A phenylalanine stands on one strand of the target, with an arginine two places before it and an aspartate just after. This mixed patch belongs to an IrrE N-terminal-like domain-containing protein from Clostridia, and the binder facing it is a nanobody. No design here has been made or tested, so every structure and outcome is a prediction.

Target sequence: MNKLFDIYADLHEAGVRMFDCEVGFAKAVTVELDDQFAVFIDPSQLSDSAEEACVVAHEAGHIMTGATHRVDSPLDLITRHERRAERWAIERLLPFDELCCALRAGIREPWELAEHFNLPPEFVVRALHFYQETRGFLCSQTEARNVLAFFGHVDI

Starting nanobody: EVQLVESGGGTVQPGGSLRLSCEVSGTDALARKYGWDRQAPGKQRELVATIRQKGRELYADSVKGRFAISRDKDKNTVYLEMNNLKPEDTAVYYCDVNYLSEDGGQFFISWGQGTQVTVSS

A model of the two together, with the target as the first chain:
């Protein structure tokens, strides 16, 4: 799957400008001027395309959900905005239906899913916890058992 | 303002090749990103390839392995080499540039007039 291109295409269609530069303080940053957005990406801080996809998708999540904030914003607002952006990125990069299909096919370990989706293992773990929190019970007992057994590194 | 002029389109048989060119001129900019879009009849314009730096090219799955985007800084020209062309590649092709103005105050995107590519058996 060409997830990195797909995110770039989403941003391109939305009128978001994308540039490489040495950001330094972050792997990527979103800037808003008037009604326009740009994402500045620091390639020197990125190890591979899987990491870049996650970083760019997170920035896209802020833009697509309108979850932006100023540096001096209240901590609670910043946390809410970061959560909304993360949800968008998870659902875009690891859609629930695709996760369920992989689990039904016997792809269950975080490292197996990371290879299957070409995503960092730590991102996969965050996505699984997100779906456990937001979806709870899956669409069938078999699927629910497979996902709960996976989350059952904590014995659910 | 940045000006873009596409050329190199035409009619070819399936399996044929074309090389599109996009000459870039105009005002200096702090940063630029180039791409190629296409619009088939009755469809929305879609991104097919993009490049910011050498080695950081991205391609739509539909063209990956067949198309190659490149840039010649000395000639201020962006290219799209299209190989093994298919009827599905028939579209008007547009060069795009995203740029940050020289003073850093505004973001822009510009497109050229487009060049027709027709792949027919």
């Amino acid at each position: 799957m060409n997830k990195l291109f797909d995110i770039y295409a989403d941003l391109h269609e939305a009128g978001v400008r994308m540039f490489d530069c040495e950001v330094g303080f972050a792997k990527a940053v979103t800037v808003e001027l008037d009604d326009q957005f740009a994402v500045f990406i620091d390639p020197s801080q990125l190890s591979d395309s899987a990491e870049e996809a996650c970083v760019v998708a997170h920035e896209a999540g802020h833009i697509m959900t309108g979850a932006t904030h100023r540096v001096d914003s209240p901590l609670d607002l910043i946390t809410r905005h970061e959560r909304r952006a993360e949800r968008w990125a998870i659902e875009r990069l690891l859609p629930f239906d695709e996760l369920c299909c992989a689990l039904r096919a016997g792809i269950r370990e975080p490292w197996e899913l990371a290879e299957h989706f070409n995503l960092p293992p730590e991102f996969v773990v965050r996505a699984l916890h997100f779906y456990q929190e937001t979806r709870g019970f899956l669409c069938s007992q078999t699927e629910a058992r497979n996902v709960l057994a996976f989350f059952g590194h904590v014995d659910i | 303002e940045v000006q873009l002029v596409e050329s190199g389109g035409g009619t070819v048989q399936p399996g044929g090749s074309l090389r599109l060119s996009c000459e870039v001129s105009g005002t200096d900019a702090l940063a630029r990103k180039y791409g190629w879009d296409r619009q088939a009849p009755g469809k929305q314009r879609e991104l097919v390839a993009t490049i910011r730096q050498k080695g950081r090219e991205l391609y739509a799955d539909s063209v990956k392995g067949r198309f190659a985007i490149s840039r010649d800084k000395d000639k201020n020209t962006v290219y799209l080499e299209m190989n093994n062309l298919k009827p599905e590649d028939t579209a008007v092709y547009y060069c795009d540039v995203n740029y940050l103005s020289e003073d850093g105050g505004q973001f822009f995107i510009s497109w050229g007039q487009g060049t027709q590519v027709t792949v027919s058996s």

Numbering runs sequentially along each chain, without an antibody scheme. The target's strands present that phenylalanine, F19, along with R17, M18 and D20, while its helices supply F5, Y8, H12 and E52. Each variant is compared with the baseline, the best design so far, beginning with the starting nanobody.

Is the variant with R52L and K54S, both in CDR2, predicted to bind the target less or more avidly than the baseline? More avidly, and it becomes the baseline. Binder L52 still rests against target Y8 and D20, though it gives up the arginine's hydrogen bond to Y8 and salt bridges to D20 and E52. Binder K54 had no steady partner, whereas S54 hydrogen-bonds to D20 through both side chain and backbone, and neighbouring Q53 adds a backbone bond. These short-range bonds may outweigh the lost charge pairs, but neither replacement can be credited alone.

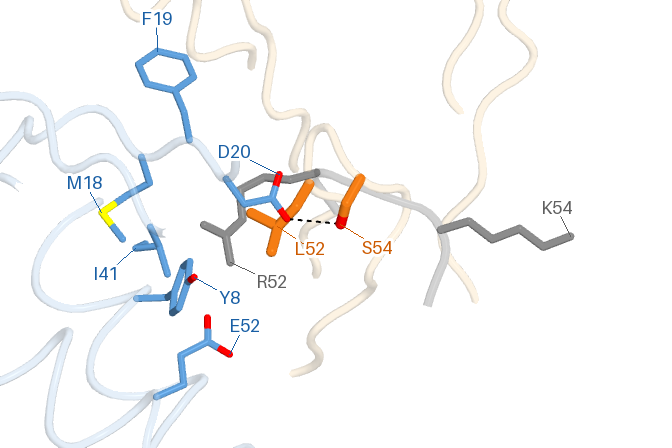
R52L and K54S, with old side chains in gray, new ones in orange and target residues, including Y8, D20 and E52, in blue. Throughout, dashed lines are the polar contacts of just the one model drawn; the text goes by what most predictions agree on, which may be fewer bonds.

Is the target expected to be bound less tightly after A31E in CDR1 and F108Q in CDR3? Yes, less tightly. Binder A31 lay against target F19, but the glutamate finds no lasting contact, perhaps because a charged group suits that ring poorly. Binder Q108 makes a backbone hydrogen bond to target R17, which F108 only grazed, while L100 loses target F40.

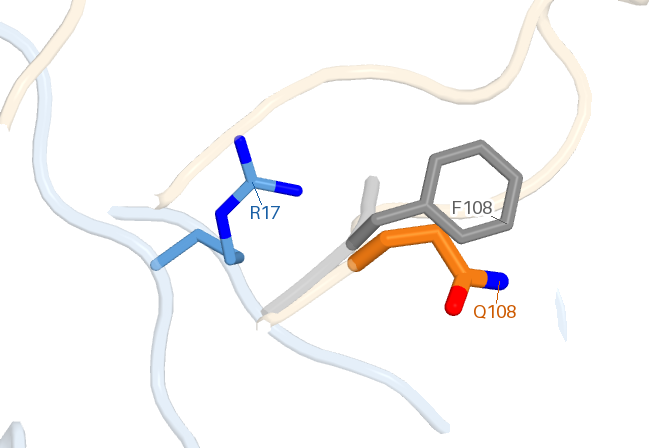
F108Q beside target R17.

Is the variant with N98V and Y99F, both in CDR3, predicted to bind worse? Yes, far worse. Binder V98 keeps the asparagine's packing against target R17 and F19 but cannot reproduce its hydrogen bond to the M18 backbone. F99 loses the tyrosine's faint touch on F19, and binder A31 and K33 slip off the same strand. Removing two polar groups may unsettle both loops.

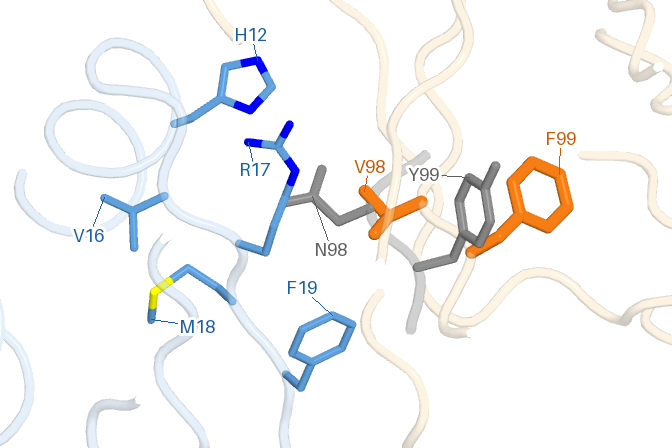
N98V and Y99F near target R17, M18 and F19.

Do L52H in CDR2 and D96I in CDR3 undermine the baseline's predicted binding? Yes, severely. Binder L52 had leaned on target Y8 and D20, and binder D96 on target H12. The variant cannot be placed on the target with any confidence, so there are no new contacts to show which replacement is responsible.

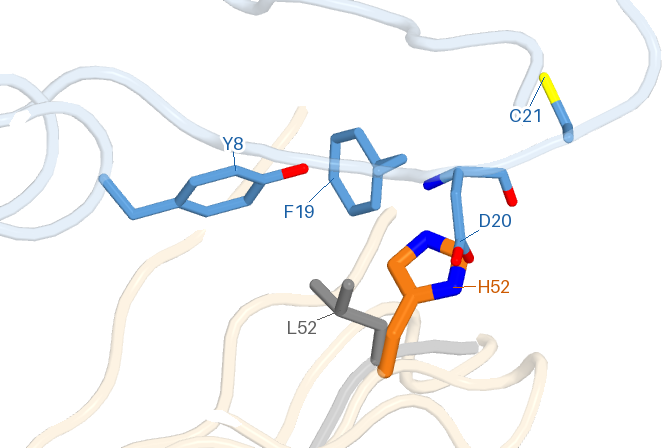
L52H laid onto the earlier design's pose, near target Y8, F19 and D20.

Would you agree that F107I, in CDR3, makes a better predicted binder? It comes out about equal, so the baseline stays. Binder F107 lay among target R17, V31, L33, A38 and F40. The isoleucine keeps R17, L33 and A38 and picks up F19, but no longer reaches V31 or F40. This largely nonpolar patch seems to accept a branched hydrophobic side chain as well as a ring.

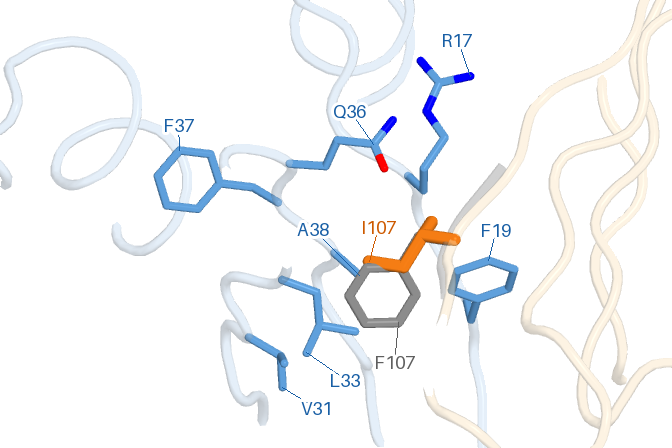
F107I among target R17, F19, V31, L33 and A38.

With D96S and F107R in CDR3, is the modelled binding less or more avid? Much less avid. Binder R107 forms a backbone hydrogen bond to target R17, but brings its own positive charge close to that arginine and abandons V31, L33 and F40. Repulsion and lost hydrophobic packing are plausible causes. Binder S96 also barely reaches target H12, where the aspartate had packed, so the blame may be shared.

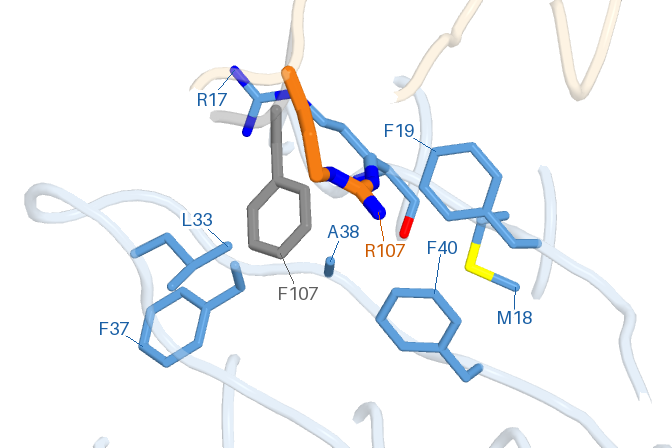
F107R near target R17, L33, A38 and F40.

Do L52F and L58S, in CDR2, leave the target less tightly bound in the prediction? No, about equally tightly, and neither is kept. Binder F52 extends the leucine's contacts with target Y8 and D20 to M18, F19 and I41. The smaller S58 stays on Y8 and trades target L4 for F5. However, binder Q53 and S54 lose their backbone bonds to D20, which may cancel the benefit of broader packing.

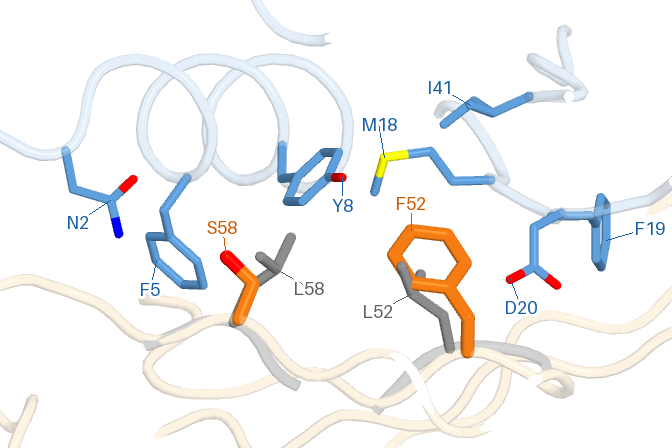
L52F and L58S with target F5, Y8, M18, F19, D20 and I41.

Is the K33T variant, altered in CDR1, expected to bind worse? No, better, and it is the new baseline. The binder's lysine simply lay against target M18. The threonine hydrogen-bonds to the M18 backbone and packs against F19, while binder L52 gains M18 and F107 gains F19, although a few contacts elsewhere fade. Its hydroxyl and methyl appear to match a strand that offers polar backbone beside an aromatic ring. This gain belongs to a single replacement.

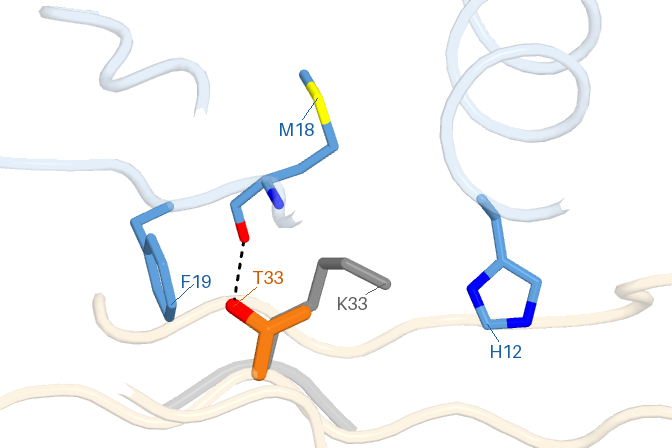
K33T beside target H12, M18 and F19.

Do T33D in CDR1 and D96E in CDR3 erode the binding computed for the baseline? Yes, badly. Binder D33 loses the threonine's bond to the target M18 backbone and only brushes M18 and F19. The longer E96 gains a hydrogen bond to target H12 and a salt bridge to R17, which evidently do not rescue the pair. A carboxylate at binder position 33 probably cannot do the work of a hydroxyl, which can donate a hydrogen bond.

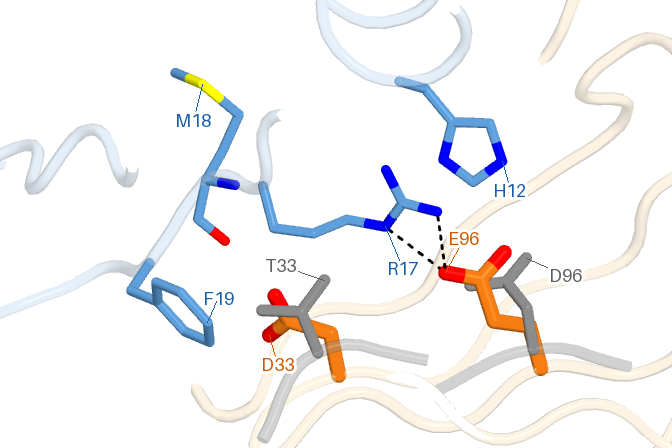
T33D and D96E near target H12, R17, M18 and F19.

Suppose someone calls the variant with F108L and I109D, in CDR3, a better binder: does the prediction agree? It does, and both replacements join the baseline. Binder I109 only skimmed target H12 and R17, whereas D109 forms a salt bridge with R17. Binder position 108 hardly touches R17 as either phenylalanine or leucine. The charge pair is the likelier explanation, though no variant tests it alone.

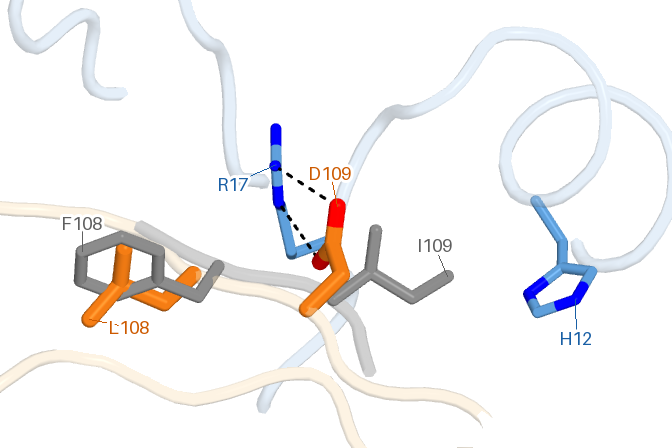
F108L and I109D near target H12 and R17.

Do R32Y in CDR1 and L52Y in CDR2 give less or more avid predicted binding? Far less avid. Binder position 32 grazes target F19 before and after, and Y52 meets the same target residues as the leucine: Y8, M18, F19 and D20. Binder T33 loses F19 and Q53 loses its backbone bond to D20, but these shifts hardly explain so large a drop. Since phenylalanine at 52 was tolerated in another pairing, a ring there is not necessarily the problem.

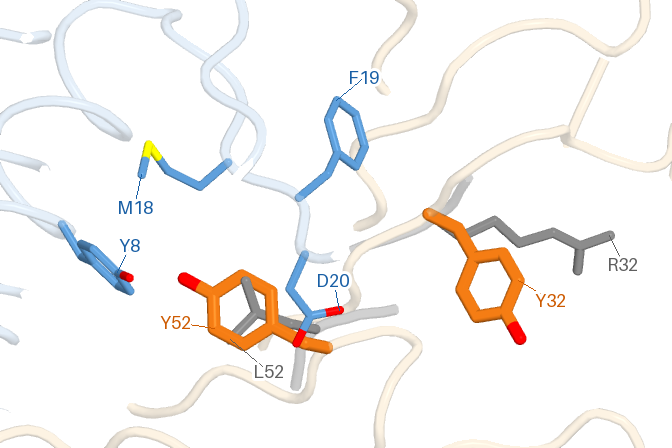
R32Y and L52Y with target Y8, M18, F19 and D20.

After S54D in CDR2, is the modelled hold on the target less tight? Yes, it is weaker. Binder D54 retains the backbone hydrogen bond to target D20 but loses the one made by the serine side chain. It also sets one carboxylate against another, so repulsion probably adds to the cost.

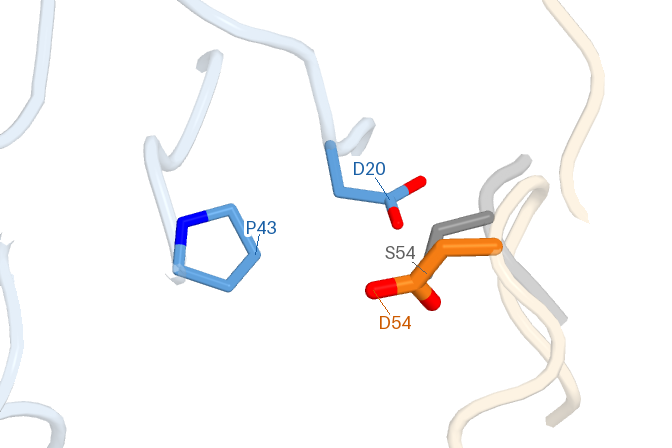
S54D near target D20 and P43.

Is S54T, at the same CDR2 position, predicted to bind worse? No, about equally, and the serine stays. Binder T54 preserves both kinds of hydrogen bond to target D20 and adds some packing against it. Taken with the aspartate result, this suggests that the hydroxyl matters and the extra methyl makes little difference.

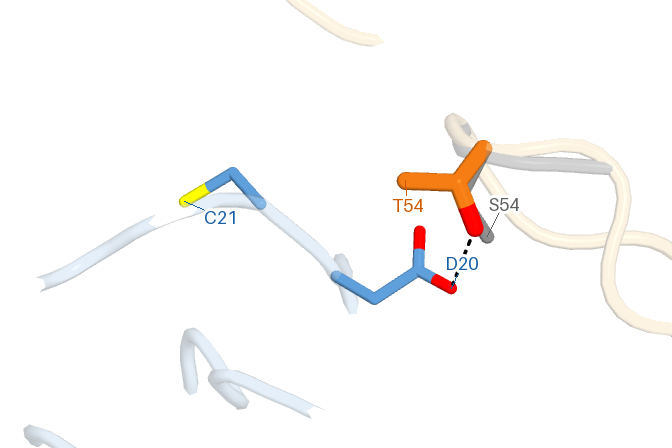
S54T beside target D20 and C21.

Do T33A in CDR1 and L108P in CDR3 detract from the baseline's expected binding? Yes, they weaken it. Binder A33 has no hydroxyl for the target M18 backbone and scarcely meets M18 or F19. Binder L52 and F107 also lose the contacts they gained when the threonine arrived. P108 acquires a backbone bond to target R17, which the leucine only grazed. Losing the threonine is a reasonable suspect, though proline may also distort its loop.

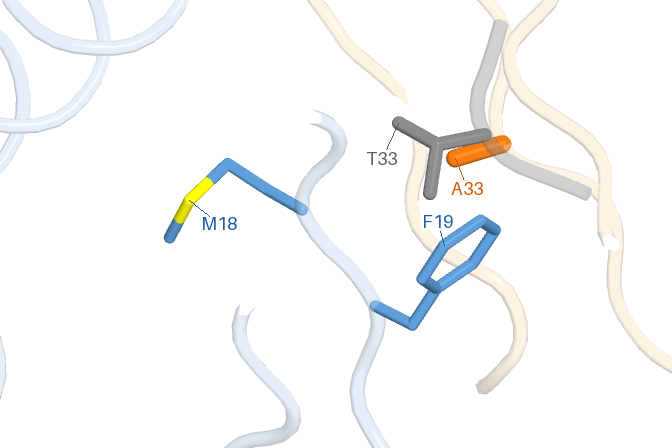
T33A beside target M18 and F19.

Is it fair to say that R56Y in CDR2 with D109V in CDR3 gives a better predicted binder? No, a worse one. Binder R56 formed salt bridges with target D20 and E52 and lay against P43, whereas the tyrosine contacts only E52, by a hydrogen bond and packing. Binder V109 touches target R17 but cannot pair with its charge. Both sites lose charge complementarity, and either or both may account for the decline.

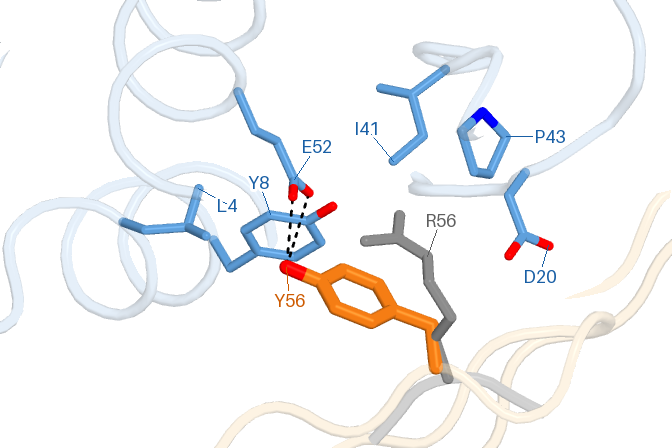
R56Y near target D20, P43 and E52.

Is the variant with T33K in CDR1 and Y99W in CDR3 computed to bind less or more avidly? Less avidly. The restored binder lysine hydrogen-bonds to target H12, giving up the threonine's hold on the M18 backbone and F19. Binder W99, like the tyrosine, only brushes F19. The result fits the earlier preference for threonine over lysine, although the tryptophan may contribute.

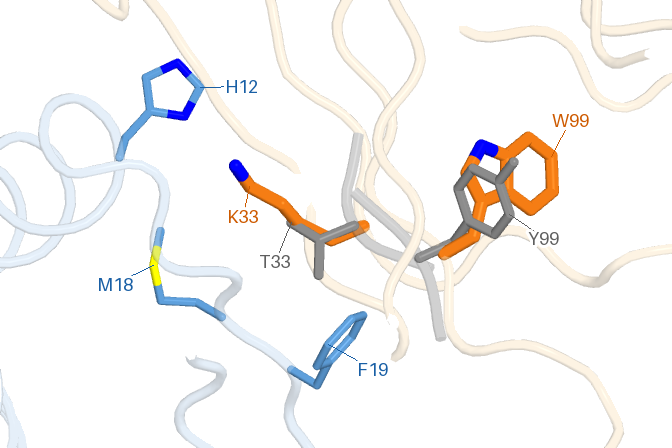
T33K and Y99W near target H12, M18 and F19.

The best design overall carries K33T, R52L, K54S, F108L and I109D. It is predicted to bind far better than the starting nanobody, and its interface is modelled with confidence.

Final nanobody: EVQLVESGGGTVQPGGSLRLSCEVSGTDALARTYGWDRQAPGKQRELVATILQSGRELYADSVKGRFAISRDKDKNTVYLEMNNLKPEDTAVYYCDVNYLSEDGGQFLDSWGQGTQVTVSS

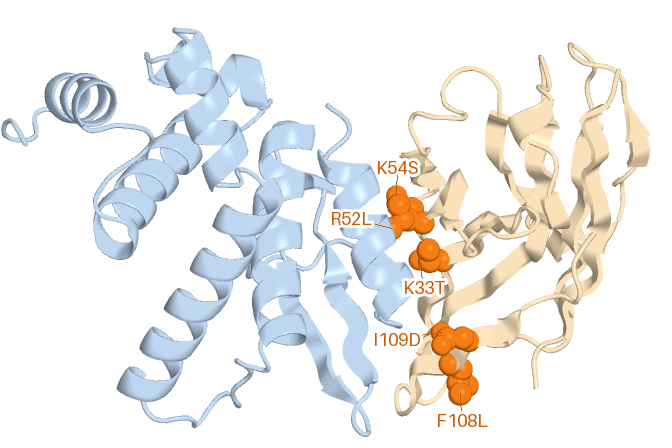
The whole final complex, with the target in pale blue, the binder in pale orange and side chains that differ from the start as orange spheres.

The predictions favor a binder that follows the target strand from R17 to D20, answering each part with matching chemistry. Small hydroxyl side chains suit two places: threonine at binder position 33 for the M18 backbone and F19, and serine or threonine at 54 for D20. Opposite charges appear to suit the two ends, with binder D109 facing target R17 and binder R56 between target D20 and E52, though these changed only in paired replacements.

Hydrophobic residues are favored at binder position 107, where phenylalanine or isoleucine covers the patch around target L33 and A38, and leucine serves at 52, against target Y8, M18, F19 and D20. Binder A31 on target F19 and N98 on target R17 are worth keeping, while binder L47, L58 and A60 cover the helix around target F5.

The predictions discourage an acid facing target D20 and, less directly, a base beside target R17 or an acid against F19. They also warn against trading the hydrogen bonds along this strand for extra bulk, since a side chain that touches more of the target does not always improve the computed binding.